# An antibody Fv against a cold shock domain

The target was a cold shock domain-containing protein from the Terrabacteria group.

Target sequence: MAAAIDDGKITKIKGSDRQTGTVLWYSSARGFGFITSQSGPDVFVHRRAIVDGSILQEGQIVDYVEVAGQKGPQADEVRVRTP

Starting Fv, numbered sequentially along each chain: VH: QVQLQQSGPELVRPGASVKMSCKASGYQLEIYIIHWVKQRPGQALEWIGMIFALNGRTTLNQKFRGKATLNVDKSSNTAYMQLSSLTSEDSAVYYCARANVEGTYWGQGTTLTVSS VL: DIQMTQSPASLSASVGETVTITCRASENIDDGLTWYQQKQGKSPQLLVYNAGNRNEGVPSRFSGSGSGTQFSLKINSLQPEDFGGYFCQHREEPPGTFGGGTKLEVK

The predicted pose of the binder on its target:
Amino acid sequence: MAAAIDDGKITKIKGSDRQTGTVLWYSSARGFGFITSQSGPDVFVHRRAIVDGSILQEGQIVDYVEVAGQKGPQADEVRVRTP
Amino acid sequence: QVQLQQSGPELVRPGASVKMSCKASGYQLEIYIIHWVKQRPGQALEWIGMIFALNGRTTLNQKFRGKATLNVDKSSNTAYMQLSSLTSEDSAVYYCARANVEGTYWGQGTTLTVSS
Amino acid sequence: DIQMTQSPASLSASVGETVTITCRASENIDDGLTWYQQKQGKSPQLLVYNAGNRNEGVPSRFSGSGSGTQFSLKINSLQPEDFGGYFCQHREEPPGTFGGGTKLEVK
């Protein structure tokens, strides 16, 4: 993961497009879980990143923007996709 | 119709390994998470682990690290579990299951008997 | 790991009676509790997910309730087909652990 800095701020890694993944698990009690996809390590998701009001559940397909986090990739702007 | 068909019963000796299968029909396995569960007679069910078929990513119960290995063969639409270094404690019925937000499909179970 | 304590382990009842089975979680799991039915020699079947939502096709005499750490499955007016095993499970985070089970037998 990499960060771009242009005025002393750490900015999100801008992927060209939104990513798609599947919720591996999500703890509503703790407010976080993990998303997995075709490639790369699993992506951490916190409740605050879920922008459509959803409570994530195992097996849901989501789209999101991957950003750099202190402990690895994180999902942001997470939305549940309905097939 | 959606089904998970598990391989037949196994009788093996201690110390051996066994590989059991879970074949999906009626849908493509690759977009689902497959869970494996152990049930010994008279005891609680134990969650072994799960595998996401599309990328092969596994999550195992720490109790089963070194015991269980999960795999998927997408071309045959089949999930596999291998159990190694078998002991009598491994004698159980093993289930595969596909879970989603609206339902759970269970295989019929594979009975494993480890006998000297 | 989150532990699930289920009670009673066995229960005798007659057709027409109402019974309640309970599960306690060792930590808060919000509504992340699932109930299964298992007939002898068969695989488990989903009854209730997210503590109170009946799975498609499950009769209304089954009802789940609870949140946090305390959960119940109530079966009103037992029918002959309701006798068998019952288990709870949480799926908040791996490992998704199960309760010890309840064997519901005809009196």

All structures and binding effects described here were computed, not measured.

## CDR-H1 and CDR-H2

Swapping in heavy-chain Ile31Leu + Phe52Tyr + Asn55Lys left the Fv a stronger predicted binder. Ile31 had made no steady contact, whereas Leu31 packed against target Gln38 and Ile61 and hydrogen-bonded through its backbone to Thr22. Tyr52 kept phenylalanine's packing on target Thr22 and Thr36. Asn55 had hydrogen-bonded to target Thr36 and the Ser37 backbone; the longer Lys55 bonded to the Ser37 and Gly40 backbones and lay against Ser37 and Gln38. No substitution could be credited alone, and all three were carried forward.

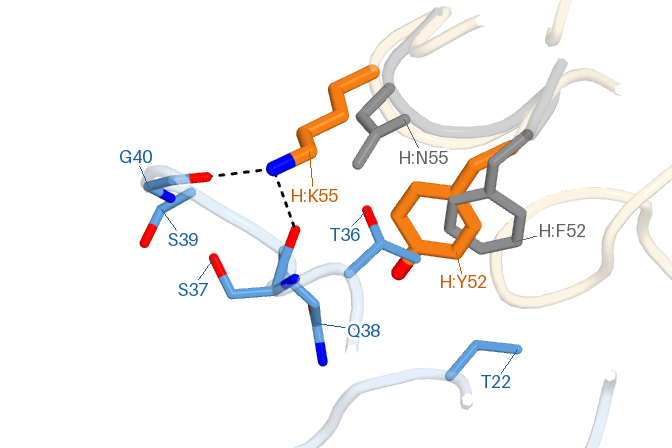
Heavy-chain Asn55Lys and Phe52Tyr near target Thr22, Thr36 and Ser37 to Gly40, with old side chains gray, new ones orange and target residues blue. Here and below, any dashes link polar atoms that lie close in one sampled model; only those that persist from model to model count as bonds in the text.

Heavy-chain Ile33Tyr, compared with the best design so far, produced far looser predicted binding. Ile33 had rested on target Thr22 and Leu24, and the mutant could not be placed reliably. A tyrosine ring was probably too bulky for this patch of strand, so isoleucine stayed.

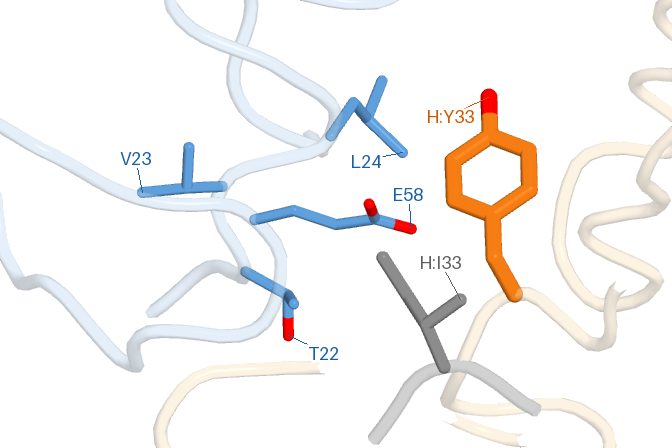
Heavy-chain Ile33Tyr with target Thr22, Val23, Leu24 and Glu58.

## CDR-L3 and the end of CDR-H2

The light-chain Arg91Asn mutant was predicted to be a much weaker binder, and was dropped. Arg91 in CDR-L3 had only grazed target Tyr26 and Glu58, and the mutant had no dependable binding geometry. Such light contact hardly explained the loss, though a positive charge near Glu58 may have mattered.

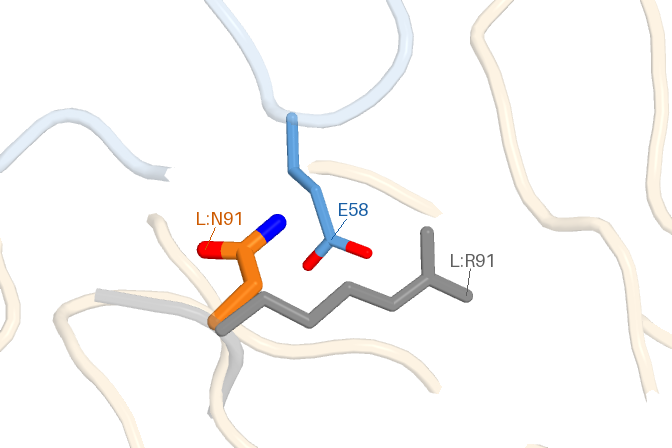
Light-chain Arg91Asn with target Glu58.

With heavy-chain Arg57Lys + Thr58Val and light-chain Glu92Phe in place, modelled binding was far weaker than for the best design so far. Arg57 had packed on target Leu24 and formed a salt bridge with Asp42, while Thr58 had no steady partner. Glu92 had hydrogen-bonded to target Ser27 and the backbone of Ser28 and Ala29. The mutant's placement was uncertain and the blame could not be divided. None of the three was kept.

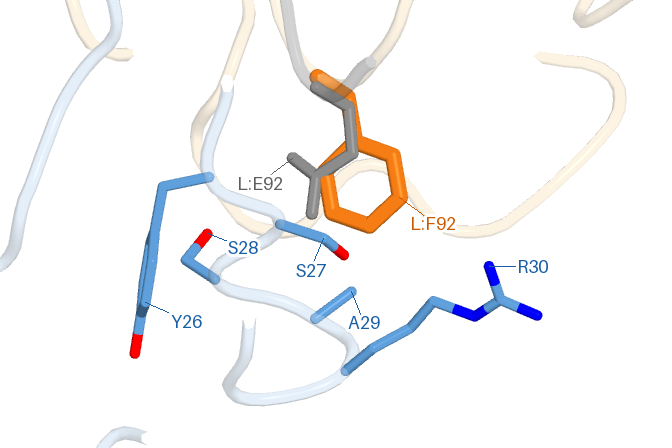
Light-chain Glu92Phe, laid onto the earlier design's pose, with target Tyr26 to Arg30.

Heavy-chain Arg57Leu strongly disfavored binding in the prediction and was discarded. No convincing complex emerged. Leucine might still have packed on target Leu24, but it could not pair with Asp42, which suggested that this position needed arginine's charge or reach.

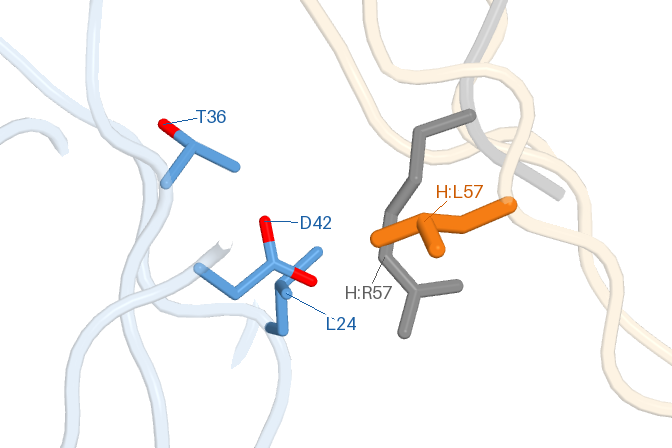
Heavy-chain Arg57Leu with target Leu24, Thr36 and Asp42.

## The heavy-chain loops and their light-chain neighbors

The computed verdict on heavy-chain Ala99Thr was essentially no change. Ala99 in CDR-H3 had brushed target Glu58 and Gly59, and threonine brushed only Glu58. Heavy-chain Lys55 picked up a hydrogen bond to target Thr36, without evident benefit. The larger side chain seemed tolerated but found little to do, so alanine remained.

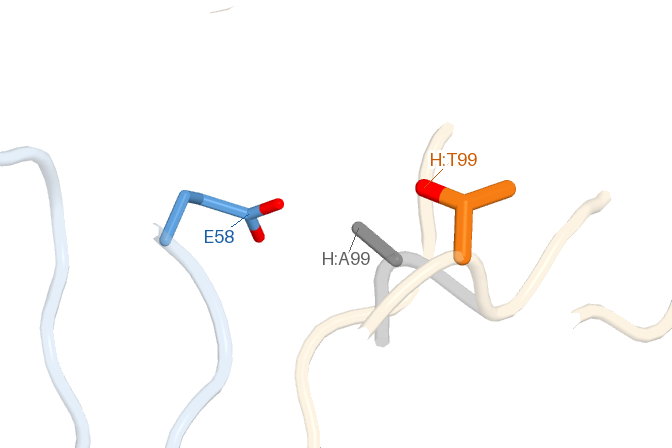
Heavy-chain Ala99Thr with target Glu58.

Swapping in heavy-chain Leu31Ser left the Fv a weaker predicted binder. Serine held none of leucine's contacts with target Thr22, Gln38 and Ile61, and heavy-chain Leu54 lost its packing on Gln38. New contacts elsewhere, including a hydrogen bond from heavy-chain Tyr52 to target Thr22, did not compensate. Since isoleucine had also lacked steady contact here, leucine's shape probably counted as well as its hydrophobicity. Leu31 was retained.

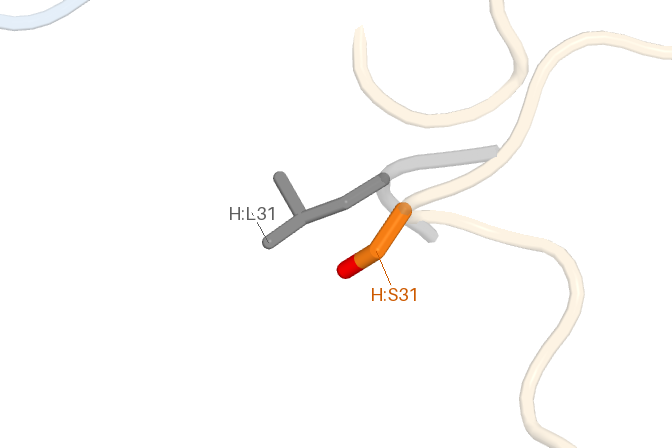
Heavy-chain Leu31Ser, with the old binder laid onto the new pose and no target residue near enough to draw.

Light-chain Glu92Tyr produced far looser computed binding than the best design so far, and was set aside. The mutant found no trustworthy position on the target. A carboxylate can accept several hydrogen bonds at once, which suited target Ser27 and the adjoining loop backbone. A bulky ring with one hydroxyl probably could not do the same.

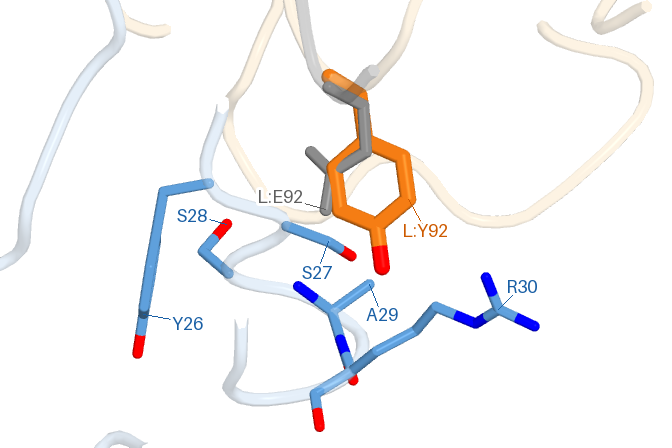
Light-chain Glu92Tyr, laid onto the earlier design's pose, with target Tyr26 to Arg30.

The heavy-chain Leu54Val mutant was predicted to be neither stronger nor weaker. Both side chains packed against target Gln38, and heavy-chain Lys55 again gained a hydrogen bond to target Thr36. Either aliphatic residue apparently sufficed at this CDR-H2 position, and leucine stayed.

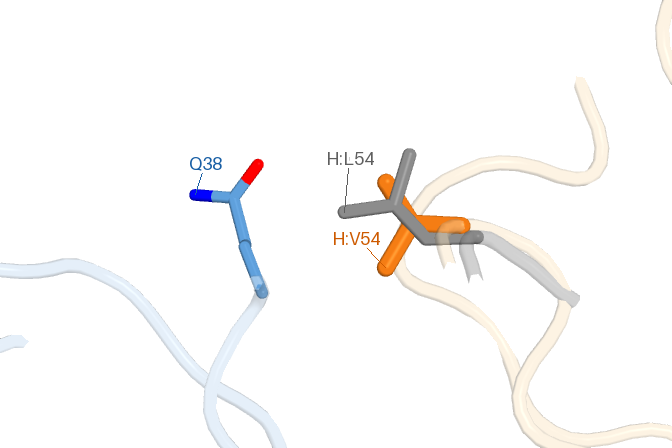
Heavy-chain Leu54Val with target Gln38.

With heavy-chain Leu31Met and light-chain Asp31Ser + Pro94Asp in place, predicted binding was much weaker, and the set was rejected. Leu31 had engaged target Thr22, Gln38 and Ile61, Asp31 in CDR-L1 had just skimmed Ser28, and Pro94 in CDR-L3 had packed on Trp25. The mutant gave no reliable complex. A carboxylate against tryptophan was a plausible liability, but its effect was not isolated.

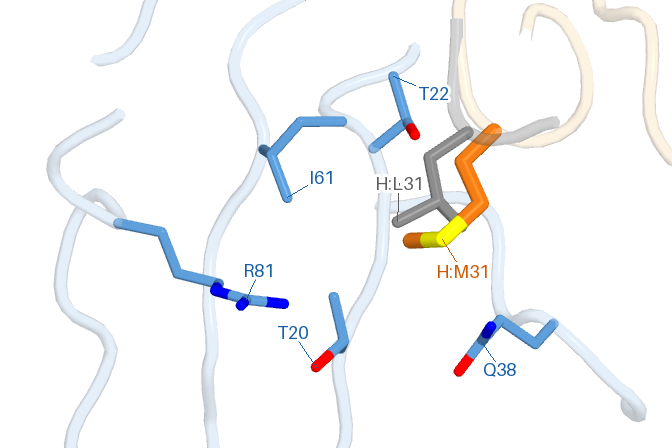
Heavy-chain Leu31Met with target Thr20, Thr22, Gln38, Ile61 and Arg81.

## CDR-H3 and CDR-L3

Heavy-chain Val101Gly favored binding in the prediction and was carried forward. Val101 in CDR-H3 had packed against target Gln57, which glycine scarcely reached. The contacts therefore did not explain the gain. Removing a branched side chain may have relieved crowding or freed the loop's backbone.

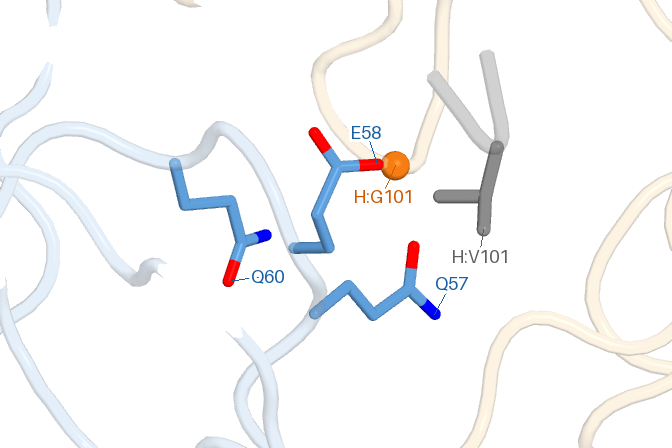
Heavy-chain Val101Gly with target Gln57, Glu58 and Gln60.

The computed verdict on light-chain Pro94Trp was a large loss, so proline stayed. Pro94 had lain against target Trp25, a common pairing of proline with an aromatic ring. The mutant's binding mode was unresolved. Tryptophan may have been too large, or the loop may have needed proline's rigidity.

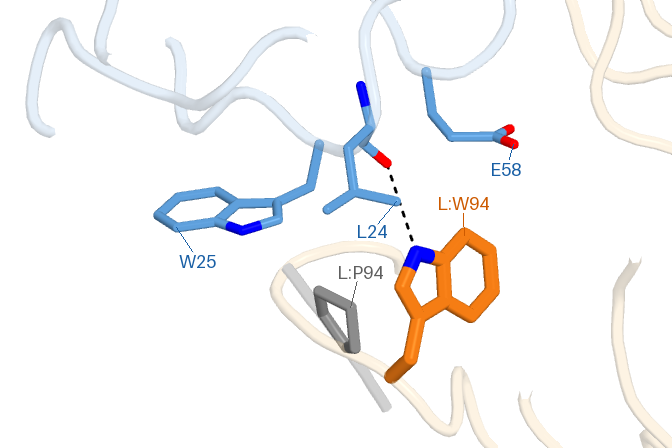
Light-chain Pro94Trp with target Leu24, Trp25 and Glu58.

Swapping in light-chain Pro94Gly left the Fv a far weaker predicted binder, again without a credible complex, and it was not kept. With both a larger and a smaller residue faring badly, excess bulk could not be the whole explanation. Proline probably supplied both a fitting surface for target Trp25 and a constrained backbone.

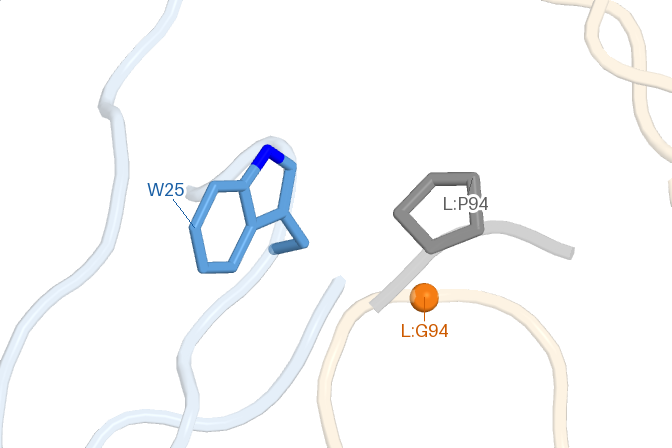
Light-chain Pro94Gly with target Trp25.

Light-chain Glu92Phe alone produced far looser modelled binding than the best design so far, and was discarded. The mutant could not be positioned with certainty, and phenylalanine's side chain could not replace glutamate's hydrogen bonds to target Ser27, Ser28 and Ala29. This echoed the tyrosine result. It could also account for the earlier triple mutant, leaving heavy-chain Arg57Lys and Thr58Val unjudged.

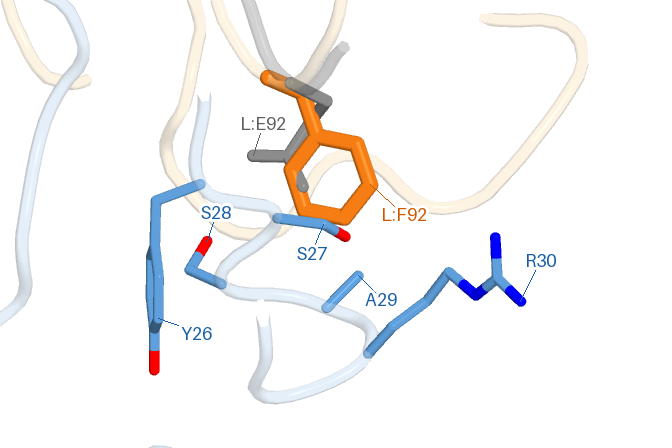
Light-chain Glu92Phe, laid onto the earlier design's pose, with target Tyr26 to Arg30.

The heavy-chain Asn100Val mutant was predicted to be the stronger binder, and was adopted. Asn100 had packed on target Gly59, whereas Val100 made a backbone hydrogen bond to Glu58. Heavy-chain Ala99 now packed on target Glu58, and heavy-chain Glu102 packed on Gln60 and hydrogen-bonded to the Ile61 backbone, although heavy-chain Lys55 lost its packing on Gln38. Valine probably helped by reshaping CDR-H3, since the new contacts came from its backbone and its neighbors.

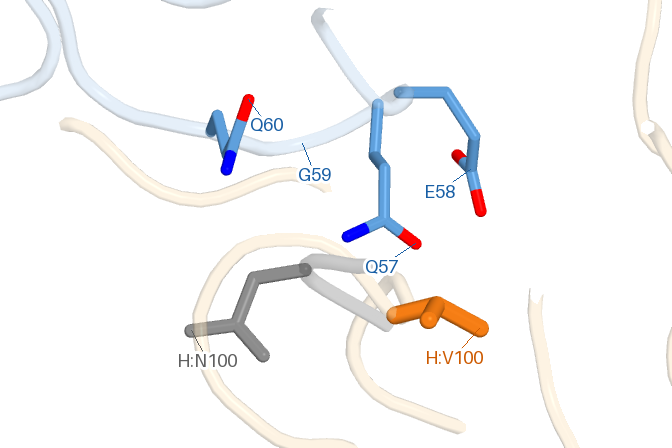
Heavy-chain Asn100Val with target Gln57, Glu58, Gly59 and Gln60.

## The whole interface

The best design overall carried heavy-chain Ile31Leu + Phe52Tyr + Asn55Lys + Asn100Val + Val101Gly and an unchanged light chain. It was predicted to bind far better than the starting Fv, with moderate confidence in the modelled interface.

Final sequence: VH: QVQLQQSGPELVRPGASVKMSCKASGYQLELYIIHWVKQRPGQALEWIGMIYALKGRTTLNQKFRGKATLNVDKSSNTAYMQLSSLTSEDSAVYYCARAVGEGTYWGQGTTLTVSS VL: DIQMTQSPASLSASVGETVTITCRASENIDDGLTWYQQKQGKSPQLLVYNAGNRNEGVPSRFSGSGSGTQFSLKINSLQPEDFGGYFCQHREEPPGTFGGGTKLEVK

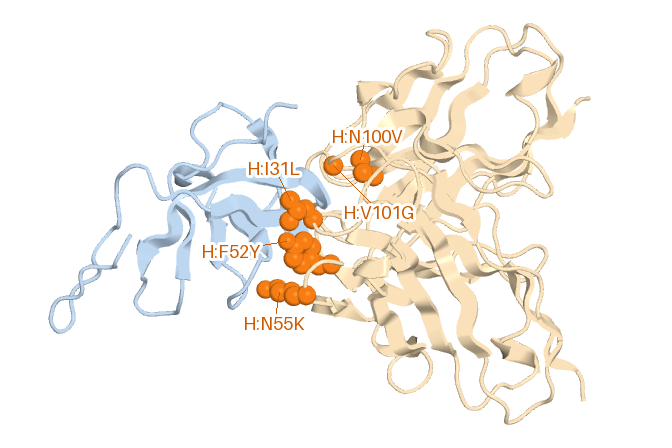
The final complex, with the target pale blue, the binder pale orange and the side chains that differ from the start as orange spheres.

Across the target's strands, the predictions favored aliphatic side chains of the right shape: heavy-chain Leu31 against target Gln38 and Ile61, and heavy-chain Ile33 against Thr22 and Leu24. Heavy-chain Tyr52 and Lys55 covered target Thr36 and the following loop, though their separate worth was untested. In CDR-H3, Val100 and Gly101 were favored, both hydrogen-bonding to target Glu58 through their backbones, while heavy-chain Glu102 formed a salt bridge with target Arg81.

The predictions also favored keeping heavy-chain Arg57 opposite target Asp42, and light-chain Arg91, which formed a salt bridge with target Glu58 in the final model. Light-chain Glu92 suited the hydrogen-bond donors of target Ser27 to Ala29, and light-chain Pro94 suited Trp25. The changes to avoid were aromatic rings at heavy-chain 33 or light-chain 92, serine at heavy-chain 31, neutral replacements for either arginine, and loss of the proline. Heavy-chain 54 and 99 tolerated modest changes without predicted gain.